# Reshaping a nanobody against a NinX family protein

The surface this nanobody covers combines acidic side chains, hydrophobic patches and exposed backbone. It belongs to a NinX family phage protein from Paraburkholderia.

Target sequence: MYVDELKGAWLDYWVGRAEGDSNLKMPLESAPDRKYSSDAALAKPIIDRQRIYIGSICDAELGNQSIACIGETDGRHLPLSADCFCLGDTDLEAAMRCYVYRTYGPDVA

Starting nanobody: QVQLQESGGGLVQAGGSLRLSCAASGRTKGLLTMGWFRQAPGKEREFVAAILKLGGTTYDADSVKGRFAISRDNAKNTVYLQMNSLKPEDTAVYYCAASRSGHKNFDVDEVRYWGQGTQVTVSS

This is the structural model for those sequences.
Amino acid sequence: MYVDELKGAWLDYWVGRAEGDSNLKMPLESAPDRKYSSDAALAKPIIDRQRIYIGSICDAELGNQSIACIGETDGRHLPLSADCFCLGDTDLEAAMRCYVYRTYGPDVA
Amino acid sequence: QVQLQESGGGLVQAGGSLRLSCAASGRTKGLLTMGWFRQAPGKEREFVAAILKLGGTTYDADSVKGRFAISRDNAKNTVYLQMNSLKPEDTAVYYCAASRSGHKNFDVDEVRYWGQGTQVTVSS
């Protein structure tokens, strides 16, 4: 699965993997207990610890997208020196994709 | 799906120039990184240059710095590689590459979409 396409239960699962959650189950028939990509209280500690920057872009074809990045920036704008960056339909989706991307790379099994 | 189509390859004498083009079609929205890799016979595919959609910043491999320049025409979803002062060691198949994510040091594992490649041959 490409990380830039992860959403919902599968995104939450891979964030839980990265966090080392106990008793984590694949979301084949049920959603994960921790909904990192939709629950700000769960996501915020990760965002703060990883120093994830969250912003927005406007794409002419996709409309408004959230962008998240980890790593150094040039101090002005977007993440040209960042370790990685991802898009999302929401701030939390972009941020959690970026965390999974940094942890596992662009593709997760 | 995204299709990447390279053009502009060919045979050129050392010291000459070529301009490669890569046109993206299909679901091109959110292609944040586009670039070029090359592969000489018997060698691994290596990074040449990349350009970020956001900010337009470019990255070049040390072996081509000052000789090659990457640029992008967003209206055409097309990326160009201007290759000047060509050397026989630049002989390779050149591949267009794209990703929907960005990464520092764009390497082969970060590429989601590949073109079919275009041959560049630099004669002595």

All structures and binding outcomes here come from computation, not measurement. Numbering runs sequentially along each chain rather than following an antibody scheme. Each candidate makes changes in the nanobody's binding loops (CDRs) and is compared with its parent, the best design so far.

## K104Y and R112L

Problem: In CDR3, K104 forms a backbone-to-backbone hydrogen bond with target D83, while R112 rests on target Y2 and E5 and forms salt bridges with D4 and E5. What happens when tyrosine and leucine replace them?

Solution: Predicted binding is greatly reduced, and no reliable pose emerges. Leucine cannot pair with acidic side chains, a plausible cost, but either change could be responsible.

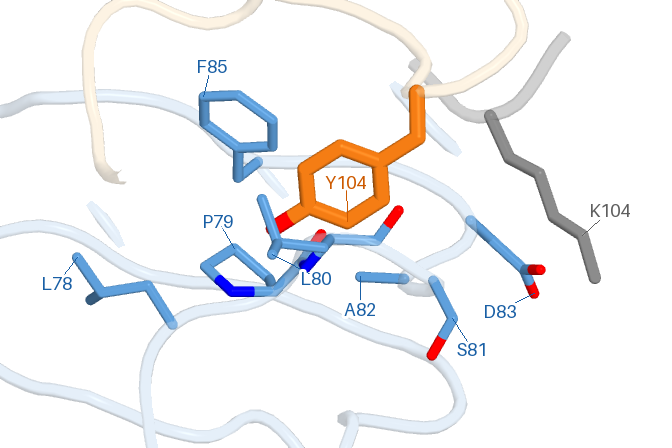
K104Y is laid onto the parent's pose near target S81, A82 and D83, with the old side chain gray, the new one orange and the target blue. Each close-up shows one of several predicted models, with close polar atoms joined by dashes; the discussion ignores those that don't recur across predictions.

## T57N

Problem: T57 in CDR2 lies against target L80. How does asparagine fare there?

Solution: The candidate comes out behind in the prediction. N57 still touches L80, so the contacts alone do not explain the loss. A polar amide may suit leucine less well than threonine's methyl group does.

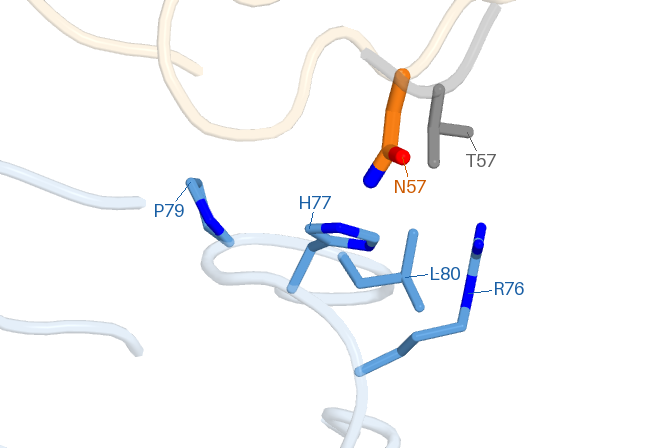
T57N is shown with target P79 and L80.

## Y59N and G102R

Problem: Y59 in CDR2 hydrogen-bonds to the backbone of target L80, and G102 in CDR3 makes a backbone hydrogen bond with target F85. What follows from shortening the first and enlarging the second?

Solution: The modelled interface deteriorates sharply, leaving the nanobody's placement uncertain. Asparagine may fall short of L80, or arginine may disturb the backbone pairing.

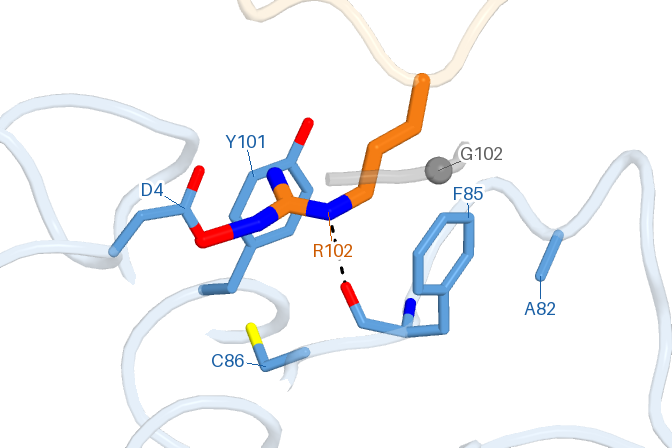
G102R is shown with target A82, F85 and C86.

## R100Y

Problem: R100 in CDR3 sits against target D4. What does an aromatic ring do in its place?

Solution: This candidate falls far behind in the prediction and has no dependable pose. Losing a positive charge beside an aspartate may matter in this parent, though no contacts are available to confirm it.

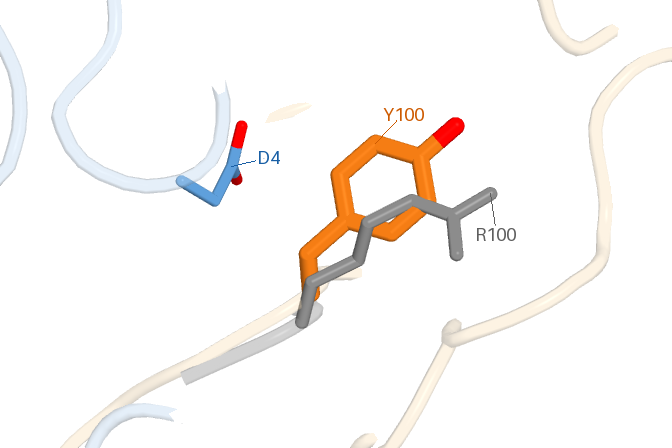
R100Y is shown beside target D4.

## G102A

Problem: Alanine adds just a methyl group to G102, the backbone partner of target F85. How does the interface respond?

Solution: Predicted binding drops steeply, and the model finds no convincing arrangement. Glycine allows close approach and backbone angles that other residues disfavor, and CDR3 may benefit from either.

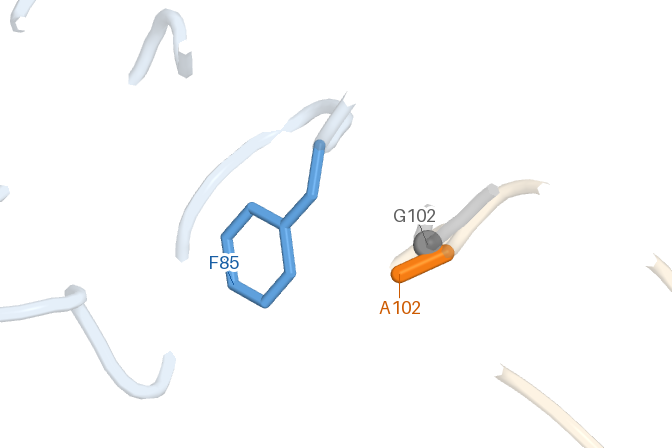
G102A is shown beside target F85.

## L54R

Problem: L54 in CDR2 nestles against target I57, and the target's acidic D59 is nearby. Does arginine suit this spot?

Solution: The modelled interface deteriorates greatly, with no trustworthy pose. Replacing leucine with a charged group probably sacrifices a hydrophobic match to I57 that the nearby acid cannot make up for.

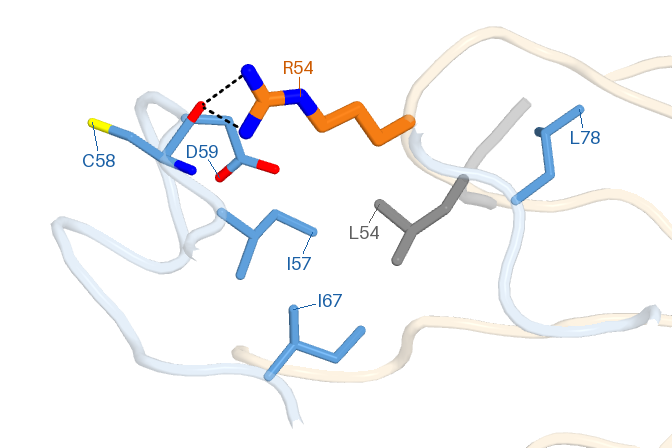
L54R is shown with target I57, D59 and I67.

## T57I and K104H

Problem: T57 in CDR2 touches target L80, and the backbone of K104 in CDR3 bonds with target D83. What do isoleucine and histidine bring?

Solution: Predicted binding is much reduced, and the pose is unresolved. Isoleucine looks a natural partner for leucine, and histidine keeps the backbone groups, so neither change is an obvious culprit.

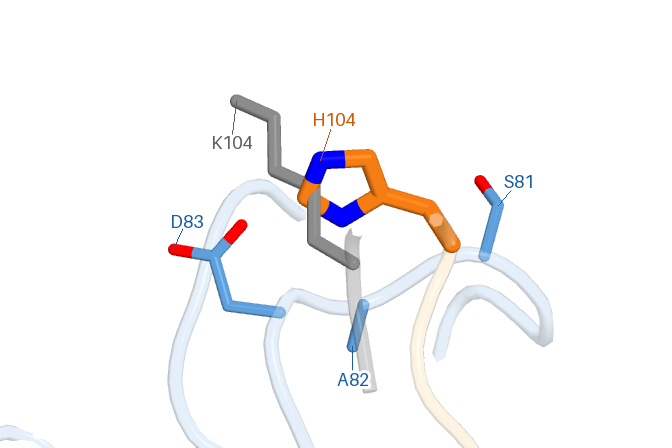
K104H is shown with target S81, A82 and D83.

## R112N

Problem: R112 in CDR3 contacts target Y2 and pairs with the acidic D4 and E5. What is the effect of a short, neutral amide?

Solution: The candidate comes out far behind in the prediction, without a credible pose. This change stands alone, so it points to R112 itself, probably because asparagine lacks both its reach and its charge.

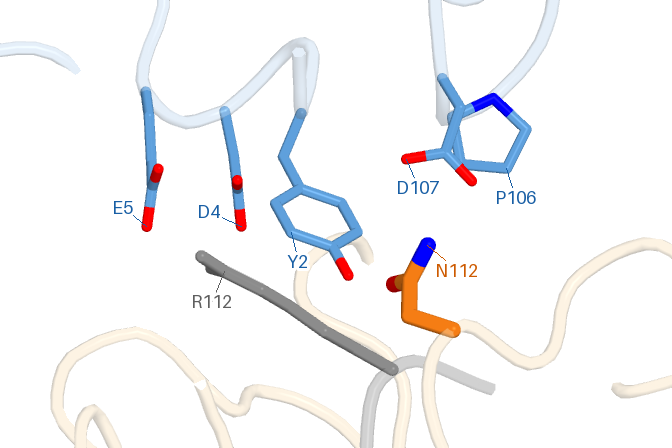
R112N is shown with target Y2, D4 and E5.

## G102S and R112L

Problem: Within CDR3, G102 bonds to the backbone of target F85, and R112 engages target Y2, D4 and E5. How do serine and leucine compare?

Solution: Predicted binding falls heavily, and no pose can be trusted. Both positions have already proved sensitive to single changes, so both may contribute.

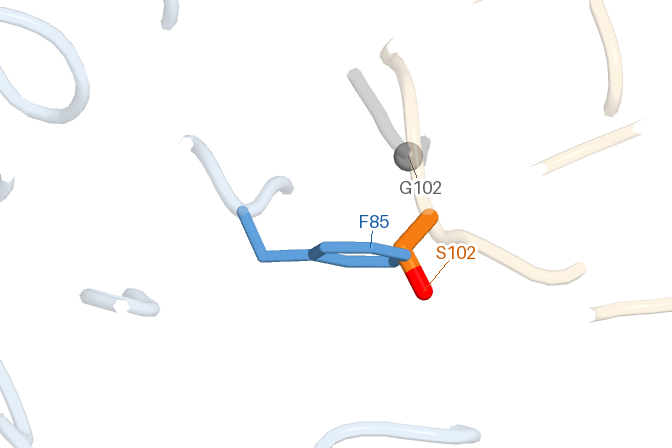
G102S is laid onto the parent's pose beside target F85.

## T57I and R112K

Problem: Isoleucine replaces T57, the CDR2 contact with target L80, while lysine replaces R112, the CDR3 partner of target D4 and E5. What happens with the charge conserved?

Solution: The modelled interface deteriorates severely and yields no firm pose. Lysine may span two acids less well than arginine's broad guanidinium group, but T57I could equally be the cause.

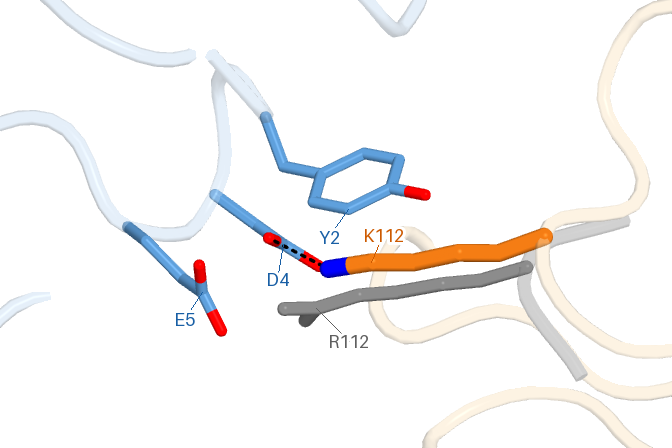
R112K is shown with target Y2, D4 and E5.

## S101Q and E110D

Problem: In CDR3, the nanobody's S101 touches the target's Y101, and E110 both leans on and hydrogen-bonds to that tyrosine. What comes of lengthening one side chain and shortening the other?

Solution: Predicted binding is improved, and this candidate becomes the parent. Q101 keeps the tyrosine contact and also reaches target C84, while D110 retains only the hydrogen bond. R112 shifts its packing from target E5 to D4, keeping its salt bridges, and T57 leaves target L80. Glutamine's extra reach may fill the interface better, although neither change is tested alone.

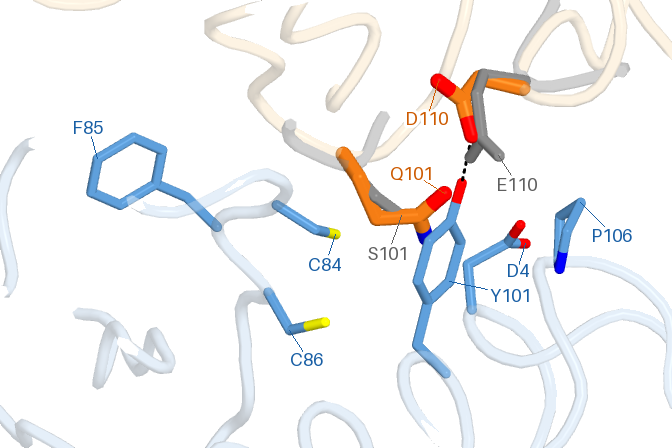
S101Q and E110D are shown with target C84, F85 and Y101.

## G102F

Problem: G102 in CDR3 still pairs with the backbone of target F85. What does phenylalanine do beside that aromatic residue?

Solution: The candidate lands far behind its new parent in the prediction, with no settled pose. As with alanine, losing glycine's compactness or flexibility seems a likely cost.

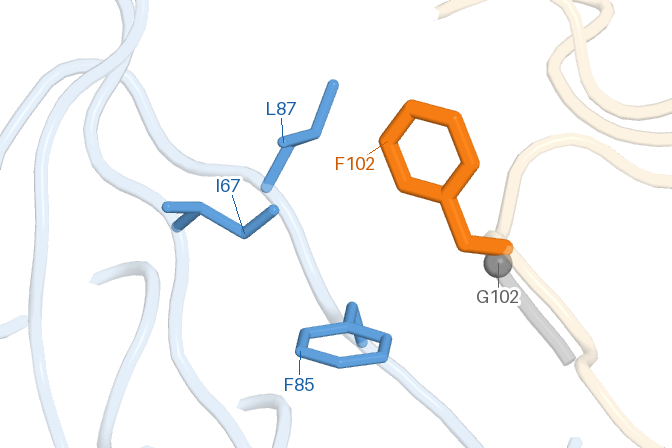
G102F is shown with target I67, F85 and L87.

## G30A and R112W

Problem: G30 in CDR1 only grazes target E61 and L62, whereas R112 in CDR3 lies on target Y2 and D4 and forms salt bridges with D4 and E5. How do alanine and tryptophan perform?

Solution: Predicted binding is sharply reduced, and the docking is unreliable. Tryptophan cannot supply the salt bridges, which fits the R112N result, though G30A may also contribute.

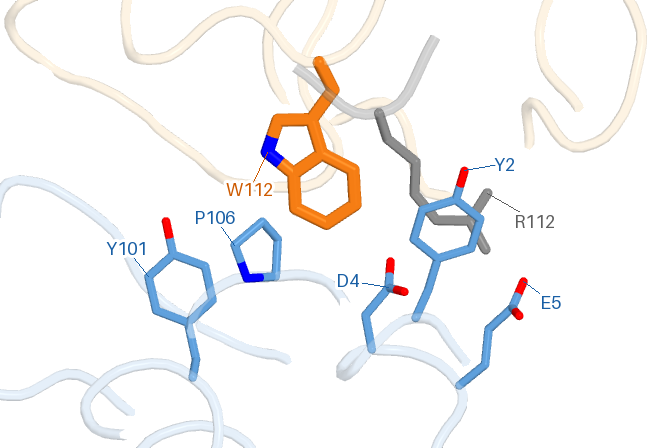
R112W is shown with target Y2, D4 and E5.

## T28Y and L32V

Problem: In CDR1, T28 brushes target E61 and L32 rests on target L87. What is the result of a larger residue at the first position and a smaller one at the second?

Solution: The modelled interface deteriorates markedly. Y28 still only skims E61, while V32 touches target F85 and L87. The nanobody's K53 gains a salt bridge with target D59, but R100 loses its bridge to target D4, and R112 no longer packs there. A shift in seating may be responsible, though it cannot be traced to either change.

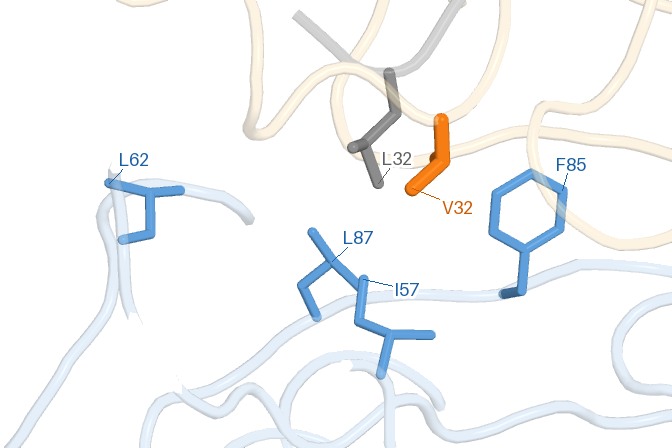
L32V is shown with target I57, F85 and L87.

## K29D

Problem: K29 in CDR1 lies along target E61. What does reversing its charge do?

Solution: This candidate trails far behind in the prediction. D29 makes only glancing contact with target E61 and L62, and R112 stops packing on target D4. The nanobody's K53 gains a salt bridge with target D59, and its N77 a hydrogen bond with E61. These gains seem not to offset placing a short, acidic side chain beside a glutamate.

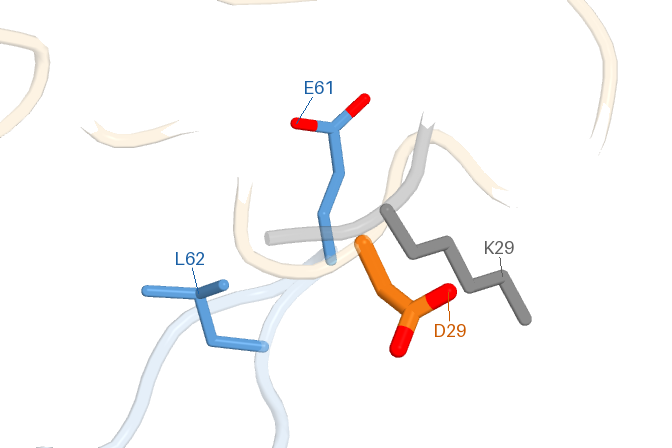
K29D is shown with target E61 and L62.

## R100Y with Q101 and D110 present

Problem: In the current parent, R100 in CDR3 touches target D4 and forms a salt bridge with it. How does tyrosine fare in this setting?

Solution: The modelled interface improves, and R100Y is carried forward. Y100 lies against D4, while R27 from CDR1 now forms a salt bridge with it. R112 loses its packing on D4, and K104 gains side-chain contact with target L80 and a hydrogen bond to its backbone.

The same change fared very poorly in the starting design, so its effect depends on S101Q, E110D or both. They may position the loop so that tyrosine fits while R27 supplies the charge.

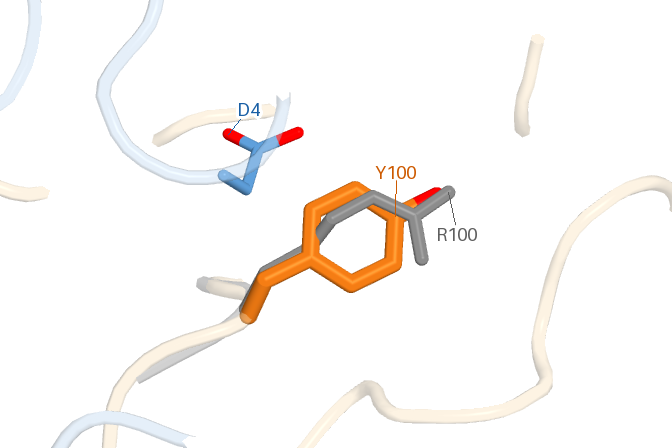
R100Y is shown beside target D4.

## K29S and G102F

Problem: K29 in CDR1 contacts target E61, and G102 in CDR3 bonds to the backbone of target F85. What do serine and phenylalanine do in this parent?

Solution: Predicted binding is greatly reduced. F102 keeps the backbone bond and packs against F85, so a side chain can be accommodated here, but S29 scarcely reaches target E61 and L62. T28 gains a hydrogen bond to E61, while R27 loses its bridge to target D4. L32 moves from target L87 to F85, and Q101 from target C84 to C86. Either change could drive this apparently costly rearrangement.

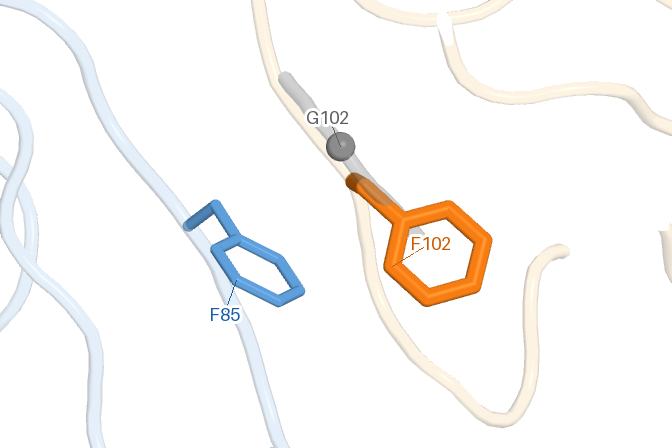
G102F is shown beside target F85.

## The resulting design

The best design carries R100Y, S101Q and E110D. It comes out far ahead of the start in the prediction, with a confidently modelled interface.

Final nanobody: QVQLQESGGGLVQAGGSLRLSCAASGRTKGLLTMGWFRQAPGKEREFVAAILKLGGTTYDADSVKGRFAISRDNAKNTVYLQMNSLKPEDTAVYYCAASYQGHKNFDVDDVRYWGQGTQVTVSS

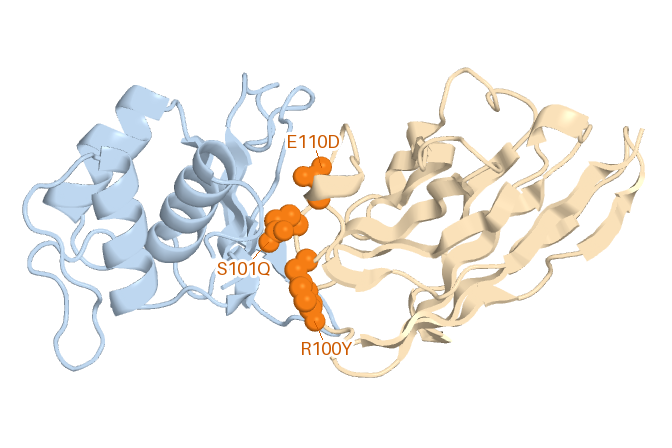
The final complex shows the target in pale blue, the nanobody in pale orange and the changed side chains as orange spheres.

## What this target wants

The predictions favor positive charge facing the target's acids. In the final model, R112 pairs with target D4 and E5, R27 with D4, and K53 with E61, which K29 also touches. Hydrophobic target residues take leucines, with L54 on I57 and L32 on L87.

In CDR3, the predictions favor glycine at 102 for backbone pairing with target F85. They also favor Q101, against target C84, F85 and Y101, together with D110 hydrogen-bonding to that tyrosine. Y100 on target D4 is favored only with that pair present. K104 reaches target L80, though its role is never tested alone.

The changes to avoid, by these predictions, are replacing R112 or G102, putting an acid at 29, and introducing arginine at 54 or asparagine at 57.